A helical minibinder against precorrin-2 dehydrogenase

The target is precorrin-2 dehydrogenase from Paenibacillus: MRTLYPMMADIAGRPCLIVGGGTVAERKAAGLLDAGAAVTVVSPDVTPRIAAWAAEGRLSHISRAYESADGEGMALVFAATDRPDVNERVHADATSRGQPVNVADRPELCSFVVPAVWRRGHLLVAVSTSGTSPMASARIRDRIEAAIGDGIDAFLEFADEYRRLVQARVPDPARRKELLGRLFADEALELVRAGRWDSMRARLLAGLEGGTRMPSAARSGEEREGGEALAQPDTEGSE

The starting binder has 73 residues: MLSEKEAKEKLFEVAKKEAGDKFNPKVKERAEMRFKFYLNNRKGGEFKKLSEKKQLEFGKKQFKKFIKIMKRR

The predicted pose of the binder on its target:
Amino acid sequence: MRTLYPMMADIAGRPCLIVGGGTVAERKAAGLLDAGAAVTVVSPDVTPRIAAWAAEGRLSHISRAYESADGEGMALVFAATDRPDVNERVHADATSRGQPVNVADRPELCSFVVPAVWRRGHLLVAVSTSGTSPMASARIRDRIEAAIGDGIDAFLEFADEYRRLVQARVPDPARRKELLGRLFADEALELVRAGRWDSMRARLLAGLEGGTRMPSAARSGEEREGGEALAQPDTEGSE
Amino acid sequence: MLSEKEAKEKLFEVAKKEAGDKFNPKVKERAEMRFKFYLNNRKGGEFKKLSEKKQLEFGKKQFKKFIKIMKRR
Repeated sequence: MRTLYPMMADIAGRPCLIVGGGTVAERKAAGLLDAGAAVTVVSPDVTPRIAAWAAEGRLSHISRAYESADGEGMALVFAATDRPDVNERVHADATSRGQPVNVADRPELCSFVVPAVWRRGHLLVAVSTSGTSPMASARIRDRIEAAIGDGIDAFLEFADEYRRLVQARVPDPARRKELLGRLFADEALELVRAGRWDSMRARLLAGLEGGTRMPSAARSGEEREGGEALAQPDTEGSE
Repeated sequence: MLSEKEAKEKLFEVAKKEAGDKFNPKVKERAEMRFKFYLNNRKGGEFKKLSEKKQLEFGKKQFKKFIKIMKRR
């Protein structure tokens, strides 16, 4: 297997071709639709799920065998039929056009691979074992998902909001760095994993309003003695 | 029956409303690609069989979803 360069491709709105209509084609289509691609499926027959997507206009289904012109202008091409001769023709056509092509079960014909993917809000996790074990890649992806938890999307949205608030309200660069660093405290990641980031949101926002340089005598050194826990909940219920 | 221009205006109204101030030139370019795909999709398959009203209803849903994806970038 070749050494692969990892990258995240922006294919939203870009035309992508899938040749084939079985369960492999369906999985490829689902991933492309999640990324916002304009998906065309060419196959005489398709799964009920592909057919339902086509009926709603989510993708285009051309009900016939592949023709070489089908790939013209496509940003990505997938050969996912059970016919090796068709898959090889799709590969040859895409290669002649300089198009990235993935051929199911033929890693030697692929100019790109699709890793095991978990997408949650702004987070995208992709796991590749460089083609040695797609099953291992999927299991590793599942363990990462379990370790991180479902609250990560709301946390990432808050982290972006918090960064903007710190930049707008806190003029001292050293203080900005300290406040931004609180997002990555070890306890924050555990609260995210446990699905309890609301209390973390509230504590971070309260800390921003309270300041970090309060005289100990006046404020009891809350920030020094580990302070009272992060302050009022501002996440999921309040600002 | 809505002309191509009228359909584009209705779908882009939805896209601009969903994007708000994030309807920048990159988003506009990708929405143009999505509209071309919508027009081609009306020519065949089960989507062609839908009434114009239903096609537009689905188109609006797809444009909203597409803009939400673009905003996460």

The site combines the target's Asp10–Arg14 loop, the segment around Gly36 and Ala38, and the stretch from Ala55 to Ser60, along with Gly121 and His122. Its glycines and alanines leave backbone accessible for packing and hydrogen bonding, while Asp10, Arg14, Glu56 and Arg58 supply charge. The binder meets this surface with its second and third helices and the loop between them.

All structures and effects described here come from computation, with no experimental measurement. Each mutant is built on and compared with the template, the best design so far, which at first is the starting binder.

Phe58→Leu ranks about level with the template, which is retained. In the binder's third helix, either side chain rests against target Glu56, suggesting that this contact does not require an aromatic ring.

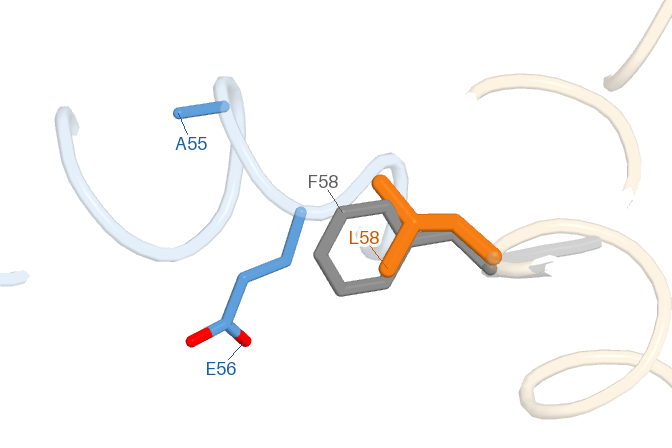
Phe58→Leu beside target Ala55 and Glu56, with the old side chain gray, the new one orange and target residues blue. These views use one predicted model apiece and draw its polar contacts as dashes; the text goes by what most predictions agree on, which may be fewer bonds.

Glu46→Ala + Gln62→Arg + Phe66→Ile ranks far lower. The loop alanine still meets target Ala55, and the isoleucine in the third helix still meets Ala12 and Gly13, but binder Ile69 loses target Gly36. The new arginine lies against target Arg58. Repulsion between these positive charges is a plausible cost, although this mutant cannot separate the three changes.

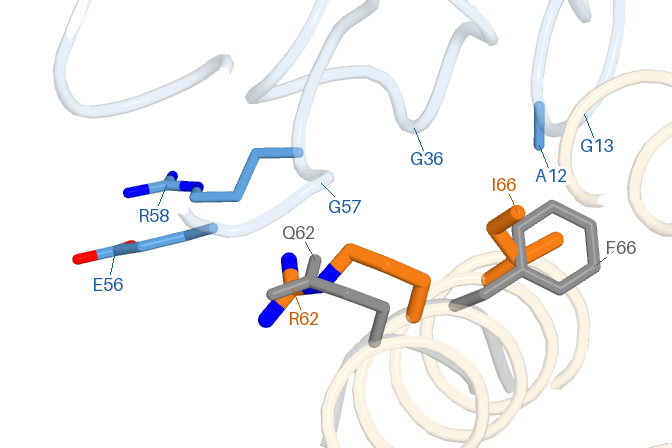
Gln62→Arg and Phe66→Ile, with target Ala12, Gly13, Gly36 and Glu56 to Arg58.

Met33→Ser + Gln62→Arg + Arg73→Gln underperforms by a wide margin in silico. An arginine again confronts target Arg58, and the binder's terminal residue gives up its salt bridge to target Asp10. In the second helix, serine replaces methionine's packing with a hydrogen bond to the backbone of target Gly13. Binder Arg30 and Arg34 also gain bonds to target backbone, apparently too little to offset the losses.

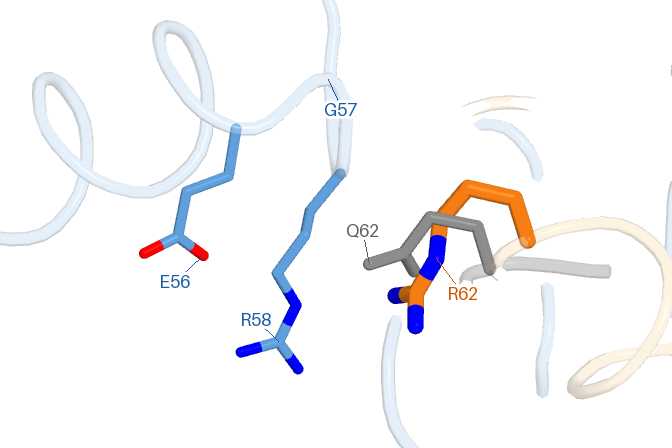
Gln62→Arg beside target Glu56, Gly57 and Arg58.

Arg30→Gln + Phe47→Asn + Gln62→Glu ranks far below the template. The mutant cannot be placed reliably on the target, so only the old contacts offer clues. Glutamine cannot reproduce the salt bridge from binder Arg30 to target Asp10, and asparagine lacks the broad face that the loop's Phe47 lays over target Glu56 and Gly57. Any attraction between the new glutamate and target Arg58 fails to rescue the combination.

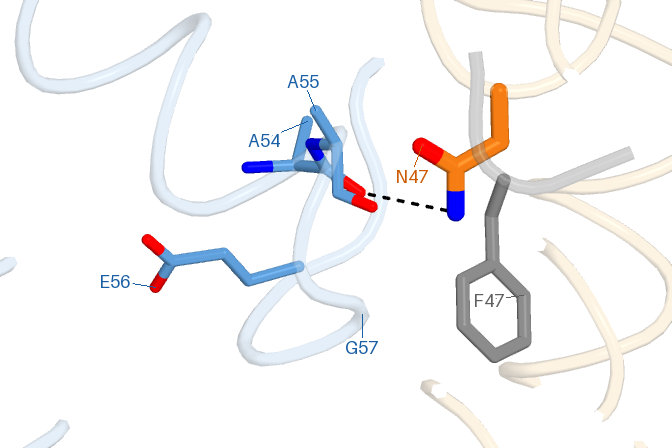
Phe47→Asn beside target Ala54 to Gly57.

Met33→Ser alone ranks lower. Methionine lies across target Gly13 and Arg14, whereas the short serine hydrogen-bonds to the Gly13 backbone. Elsewhere, binder Arg30 gains a bond to the backbone of target Asp10 and Met70 reaches target Ala12, but Ile69 loses its packing and Arg73 its salt bridge. In this setting, the new contacts seem not to repay the lost coverage.

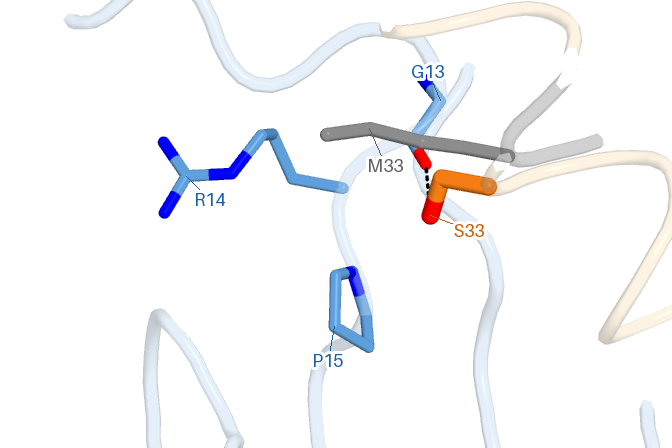
Met33→Ser beside target Gly13, Arg14 and Pro15.

With Phe37→Tyr + Phe58→Tyr + Phe66→Ser, the design ranks much lower, and no dependable arrangement of the complex emerges. In the template, Phe37 of the second helix sits against target Ala38, Val39, Leu59 and Ser60, while Phe66 covers Ala12 and Gly13. Each change introduces a hydroxyl, which is costly to bury without a partner, and serine also removes a ring. Either effect could contribute.

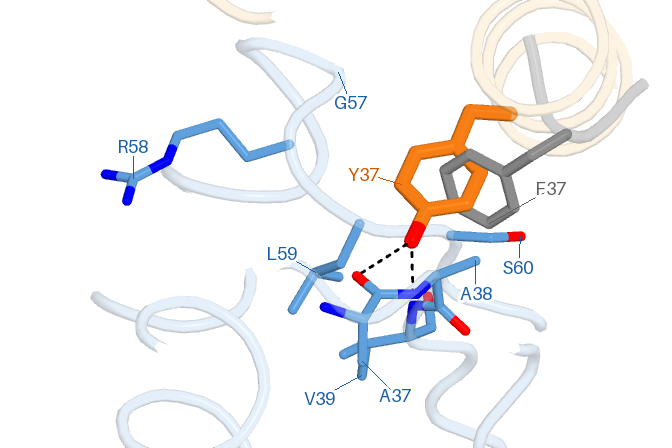
Phe37→Tyr among target Ala37 to Val39 and Gly57 to Ser60.

Phe66→Ile by itself underperforms in silico. Where the ring covers target Ala12 and Gly13, isoleucine only grazes Ala12 and Gly36, and the binder's neighboring Ile69 loses its contact with Gly36. A new hydrogen bond from binder Arg34 to the backbone of target Gly57 does not compensate. The shorter, branched side chain probably lacks the reach and flat face that suit this loop.

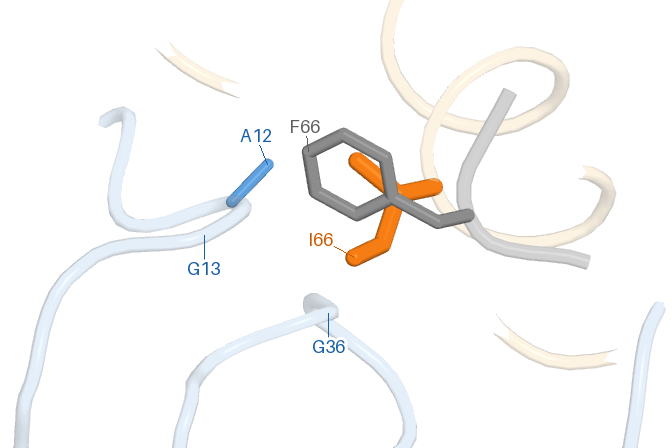
Phe66→Ile beside target Ala12, Gly13 and Gly36.

Gln62→Arg on its own ranks far lower. The neutral glutamine rests against target Arg58, while the mutant yields no trustworthy docked structure. A longer, positively charged side chain probably fits poorly beside that arginine. This change is sufficient for a large loss and may account for much of the decline in both earlier mutants that contain it.

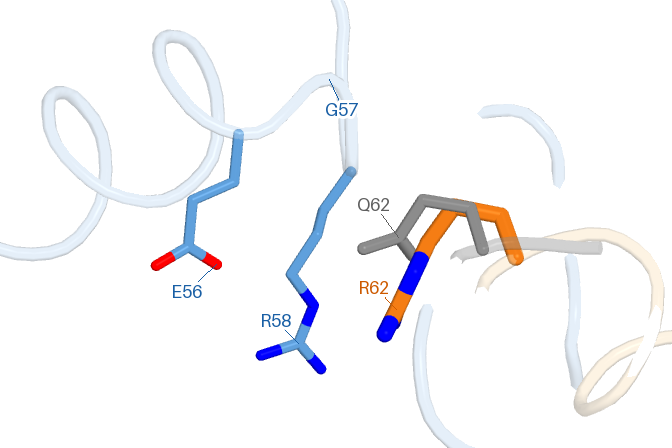
Gln62→Arg with target Arg58 and the adjacent Glu56 and Gly57.

Met33→Gln + Phe58→His + Arg72→Tyr ranks below the template. Glutamine only brushes the target's Ala12–Arg14 stretch, where methionine makes firmer contact, and histidine keeps the contact with target Glu56. Near the end of the third helix, tyrosine still lies against target Gly121 and His122, but the backbone hydrogen bond to His122 disappears. That loss and the looser packing at binder position 33 are both candidate causes.

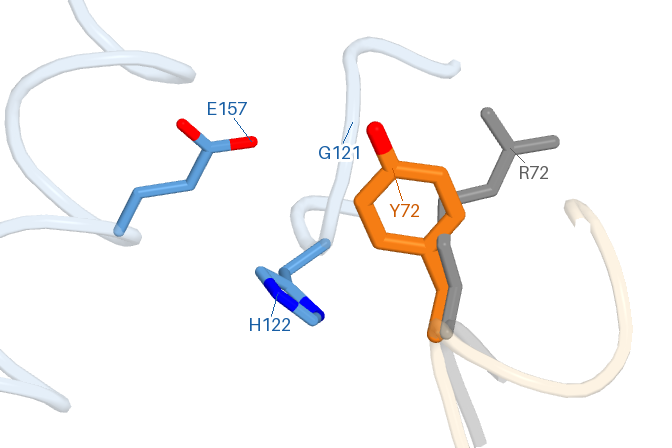
Arg72→Tyr with target Gly121, His122 and Glu157.

Met33→Tyr + Phe47→His + Gln62→Thr underperforms heavily in silico. Its position on the target is uncertain, so the new contacts are unknown. The changes alter the binder's packing partners for target Gly13 and Arg14 and for Glu56 to Arg58 at once, and disturbing both regions may be more than the interface tolerates.

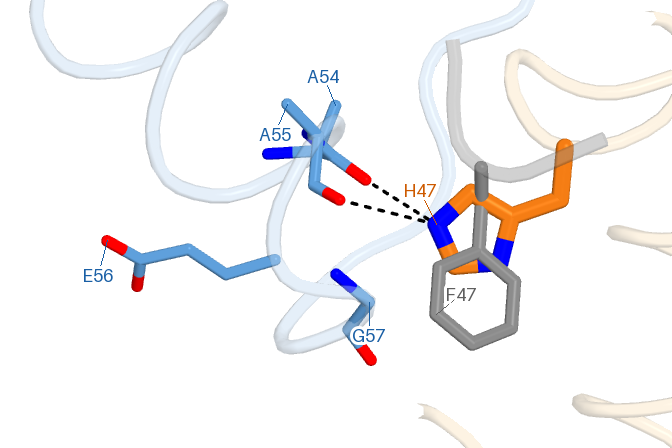
Phe47→His beside target Ala54 to Gly57.

Lys28→Glu + Lys53→Glu + Phe63→Ala also ranks far lower, with no reliable model of the complex. None of these helical binder residues touches the target consistently in the template, so direct contacts do not explain the result. Removing the phenylalanine may weaken the binder's own core, and the charge reversals may alter its overall electrostatics.

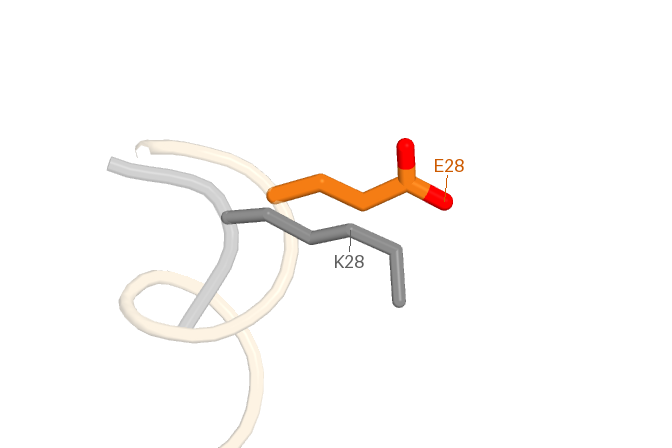
Lys28→Glu, with the mutant superimposed on the template's pose and no target residue near enough to draw.

Ile69→Val ranks lower. Both side chains reach from the third helix to target Gly36, so the contacts show no clear cause. Valine is one carbon smaller, and against a glycine, which has no side chain to close a gap, that may mean a looser fit.

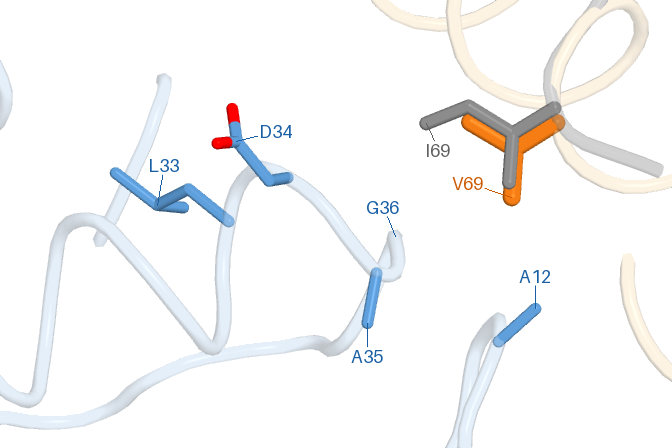
Ile69→Val with target Ala12 and Leu33 to Gly36.

Arg34→Glu + Phe47→Ile + Leu50→Phe ranks much lower and leaves the binding geometry unresolved. In the template, Arg34 skims target Ala37, Ala38, Gly57 and Arg58, and Leu50 just reaches Ala55. A negative charge near backbone carbonyls, loss of the ring over target Glu56 and Gly57, or crowding in the binder's loop could each be responsible.

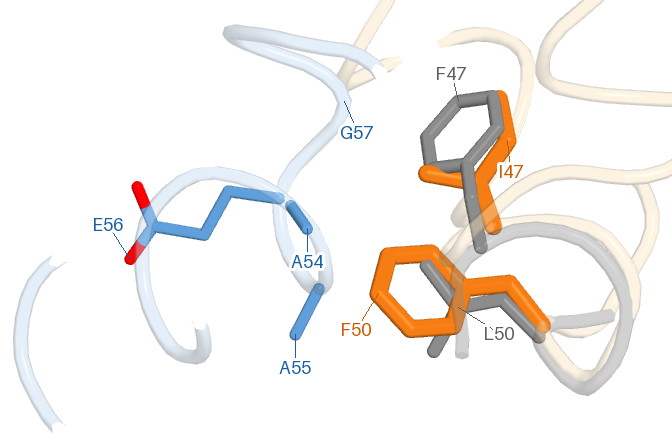
Phe47→Ile and Leu50→Phe, superimposed on the template's pose, beside target Ala54 to Gly57.

Gly44→Val ranks higher, and this mutant becomes the template. The glycine, in the binder's loop, makes no persistent contact, whereas valine lightly touches target Ser60 and His61. So slight a contact may not be the whole explanation. Valine also restricts backbone motion and may steady the loop that presents binder Glu46 and Phe47.

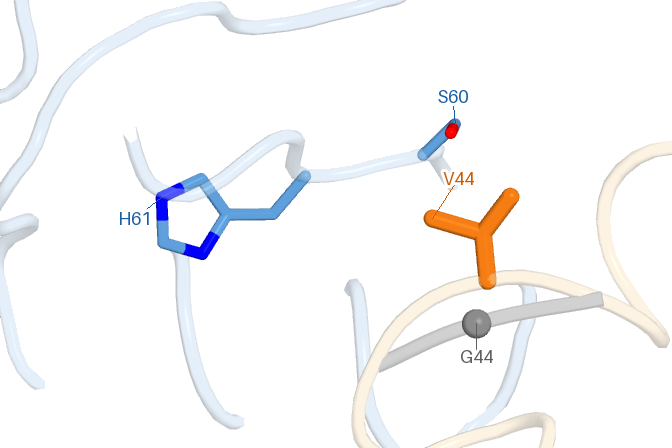
Gly44→Val beside target Ser60 and His61.

Met33→Ser + Arg34→Tyr + Phe58→Leu outperforms the Val44 template in silico, and all three changes are carried forward. Tyrosine in the second helix settles against target Gly13 and Ala38, replacing arginine's glancing contacts. Serine bonds to the Gly13 backbone, and leucine maintains contact with target Glu56. Binder Arg30 and Gln62 gain hydrogen bonds to the backbone of target Asp10 and Glu56, respectively, while Phe37 loses touch with target Val39.

On the starting binder, the serine alone is unfavorable and the leucine neutral. One reading is that tyrosine restores the cover over target Gly13 that leaves with methionine, making serine's hydrogen bond worthwhile. Tyrosine is not tested alone, however, and Val44 is now present, so the gain belongs to the combination.

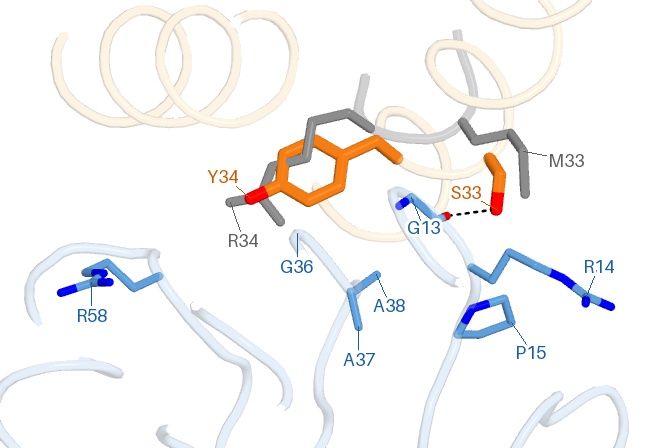
Arg34→Tyr and Met33→Ser, with target Gly13 to Pro15, Gly36 to Ala38 and Arg58.

Phe37→Trp + Phe47→Tyr + Phe66→Asn ranks lower than this new template. Tryptophan keeps phenylalanine's partners, adds packing against target Val39, and hydrogen-bonds to the Val39 backbone and to Thr40. Meanwhile, the tyrosine retains target Gly57 but loses Glu56, the asparagine leaves Ala12 and Gly13 for Gly36, and binder Gln62 loses its backbone bond to Glu56. These losses appear to outweigh whatever tryptophan offers, and its separate effect remains unknown.

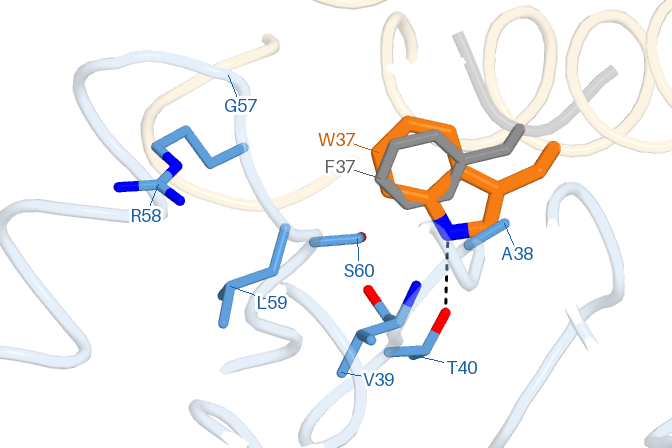
Phe37→Trp among target Ala38 to Thr40 and Gly57 to Ser60.

The best design carries Met33→Ser + Arg34→Tyr + Gly44→Val + Phe58→Leu. It ranks far higher than the starting binder, and its interface is predicted with confidence.

Its sequence is: MLSEKEAKEKLFEVAKKEAGDKFNPKVKERAESYFKFYLNNRKVGEFKKLSEKKQLELGKKQFKKFIKIMKRR

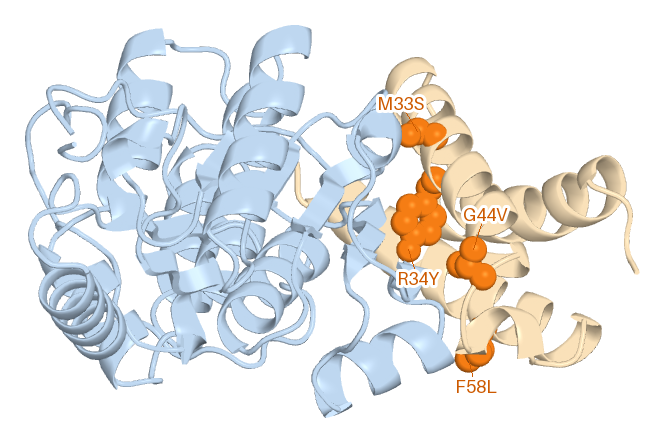
The final complex, with the target pale blue, the binder pale orange and the side chains that differ from the start as orange spheres.

For this target, the predictions favor broad side chains over exposed backbone, supported by well-placed polar groups. On the binder, single changes support phenylalanine over isoleucine at 66, isoleucine over valine at 69, valine over glycine at 44, and neutral glutamine over arginine at 62. Position 58 accepts leucine or phenylalanine. Ser33 is favored in the combination that includes Tyr34, which together offer target Gly13 both a hydrogen bond and packing. The best model also keeps binder Phe37 and Phe47 as packing surfaces, Arg72 against target His122, and positive Lys26, Arg30 and Arg73 around target Asp10, although none of these is tested singly.

The predictions disfavor a positive charge at binder position 62 beside target Arg58, and trimming the side chains that cover target Ala12, Gly13 and Gly36 without replacing their packing. Added hydrogen bonds accompany a predicted gain here only when that packing is preserved.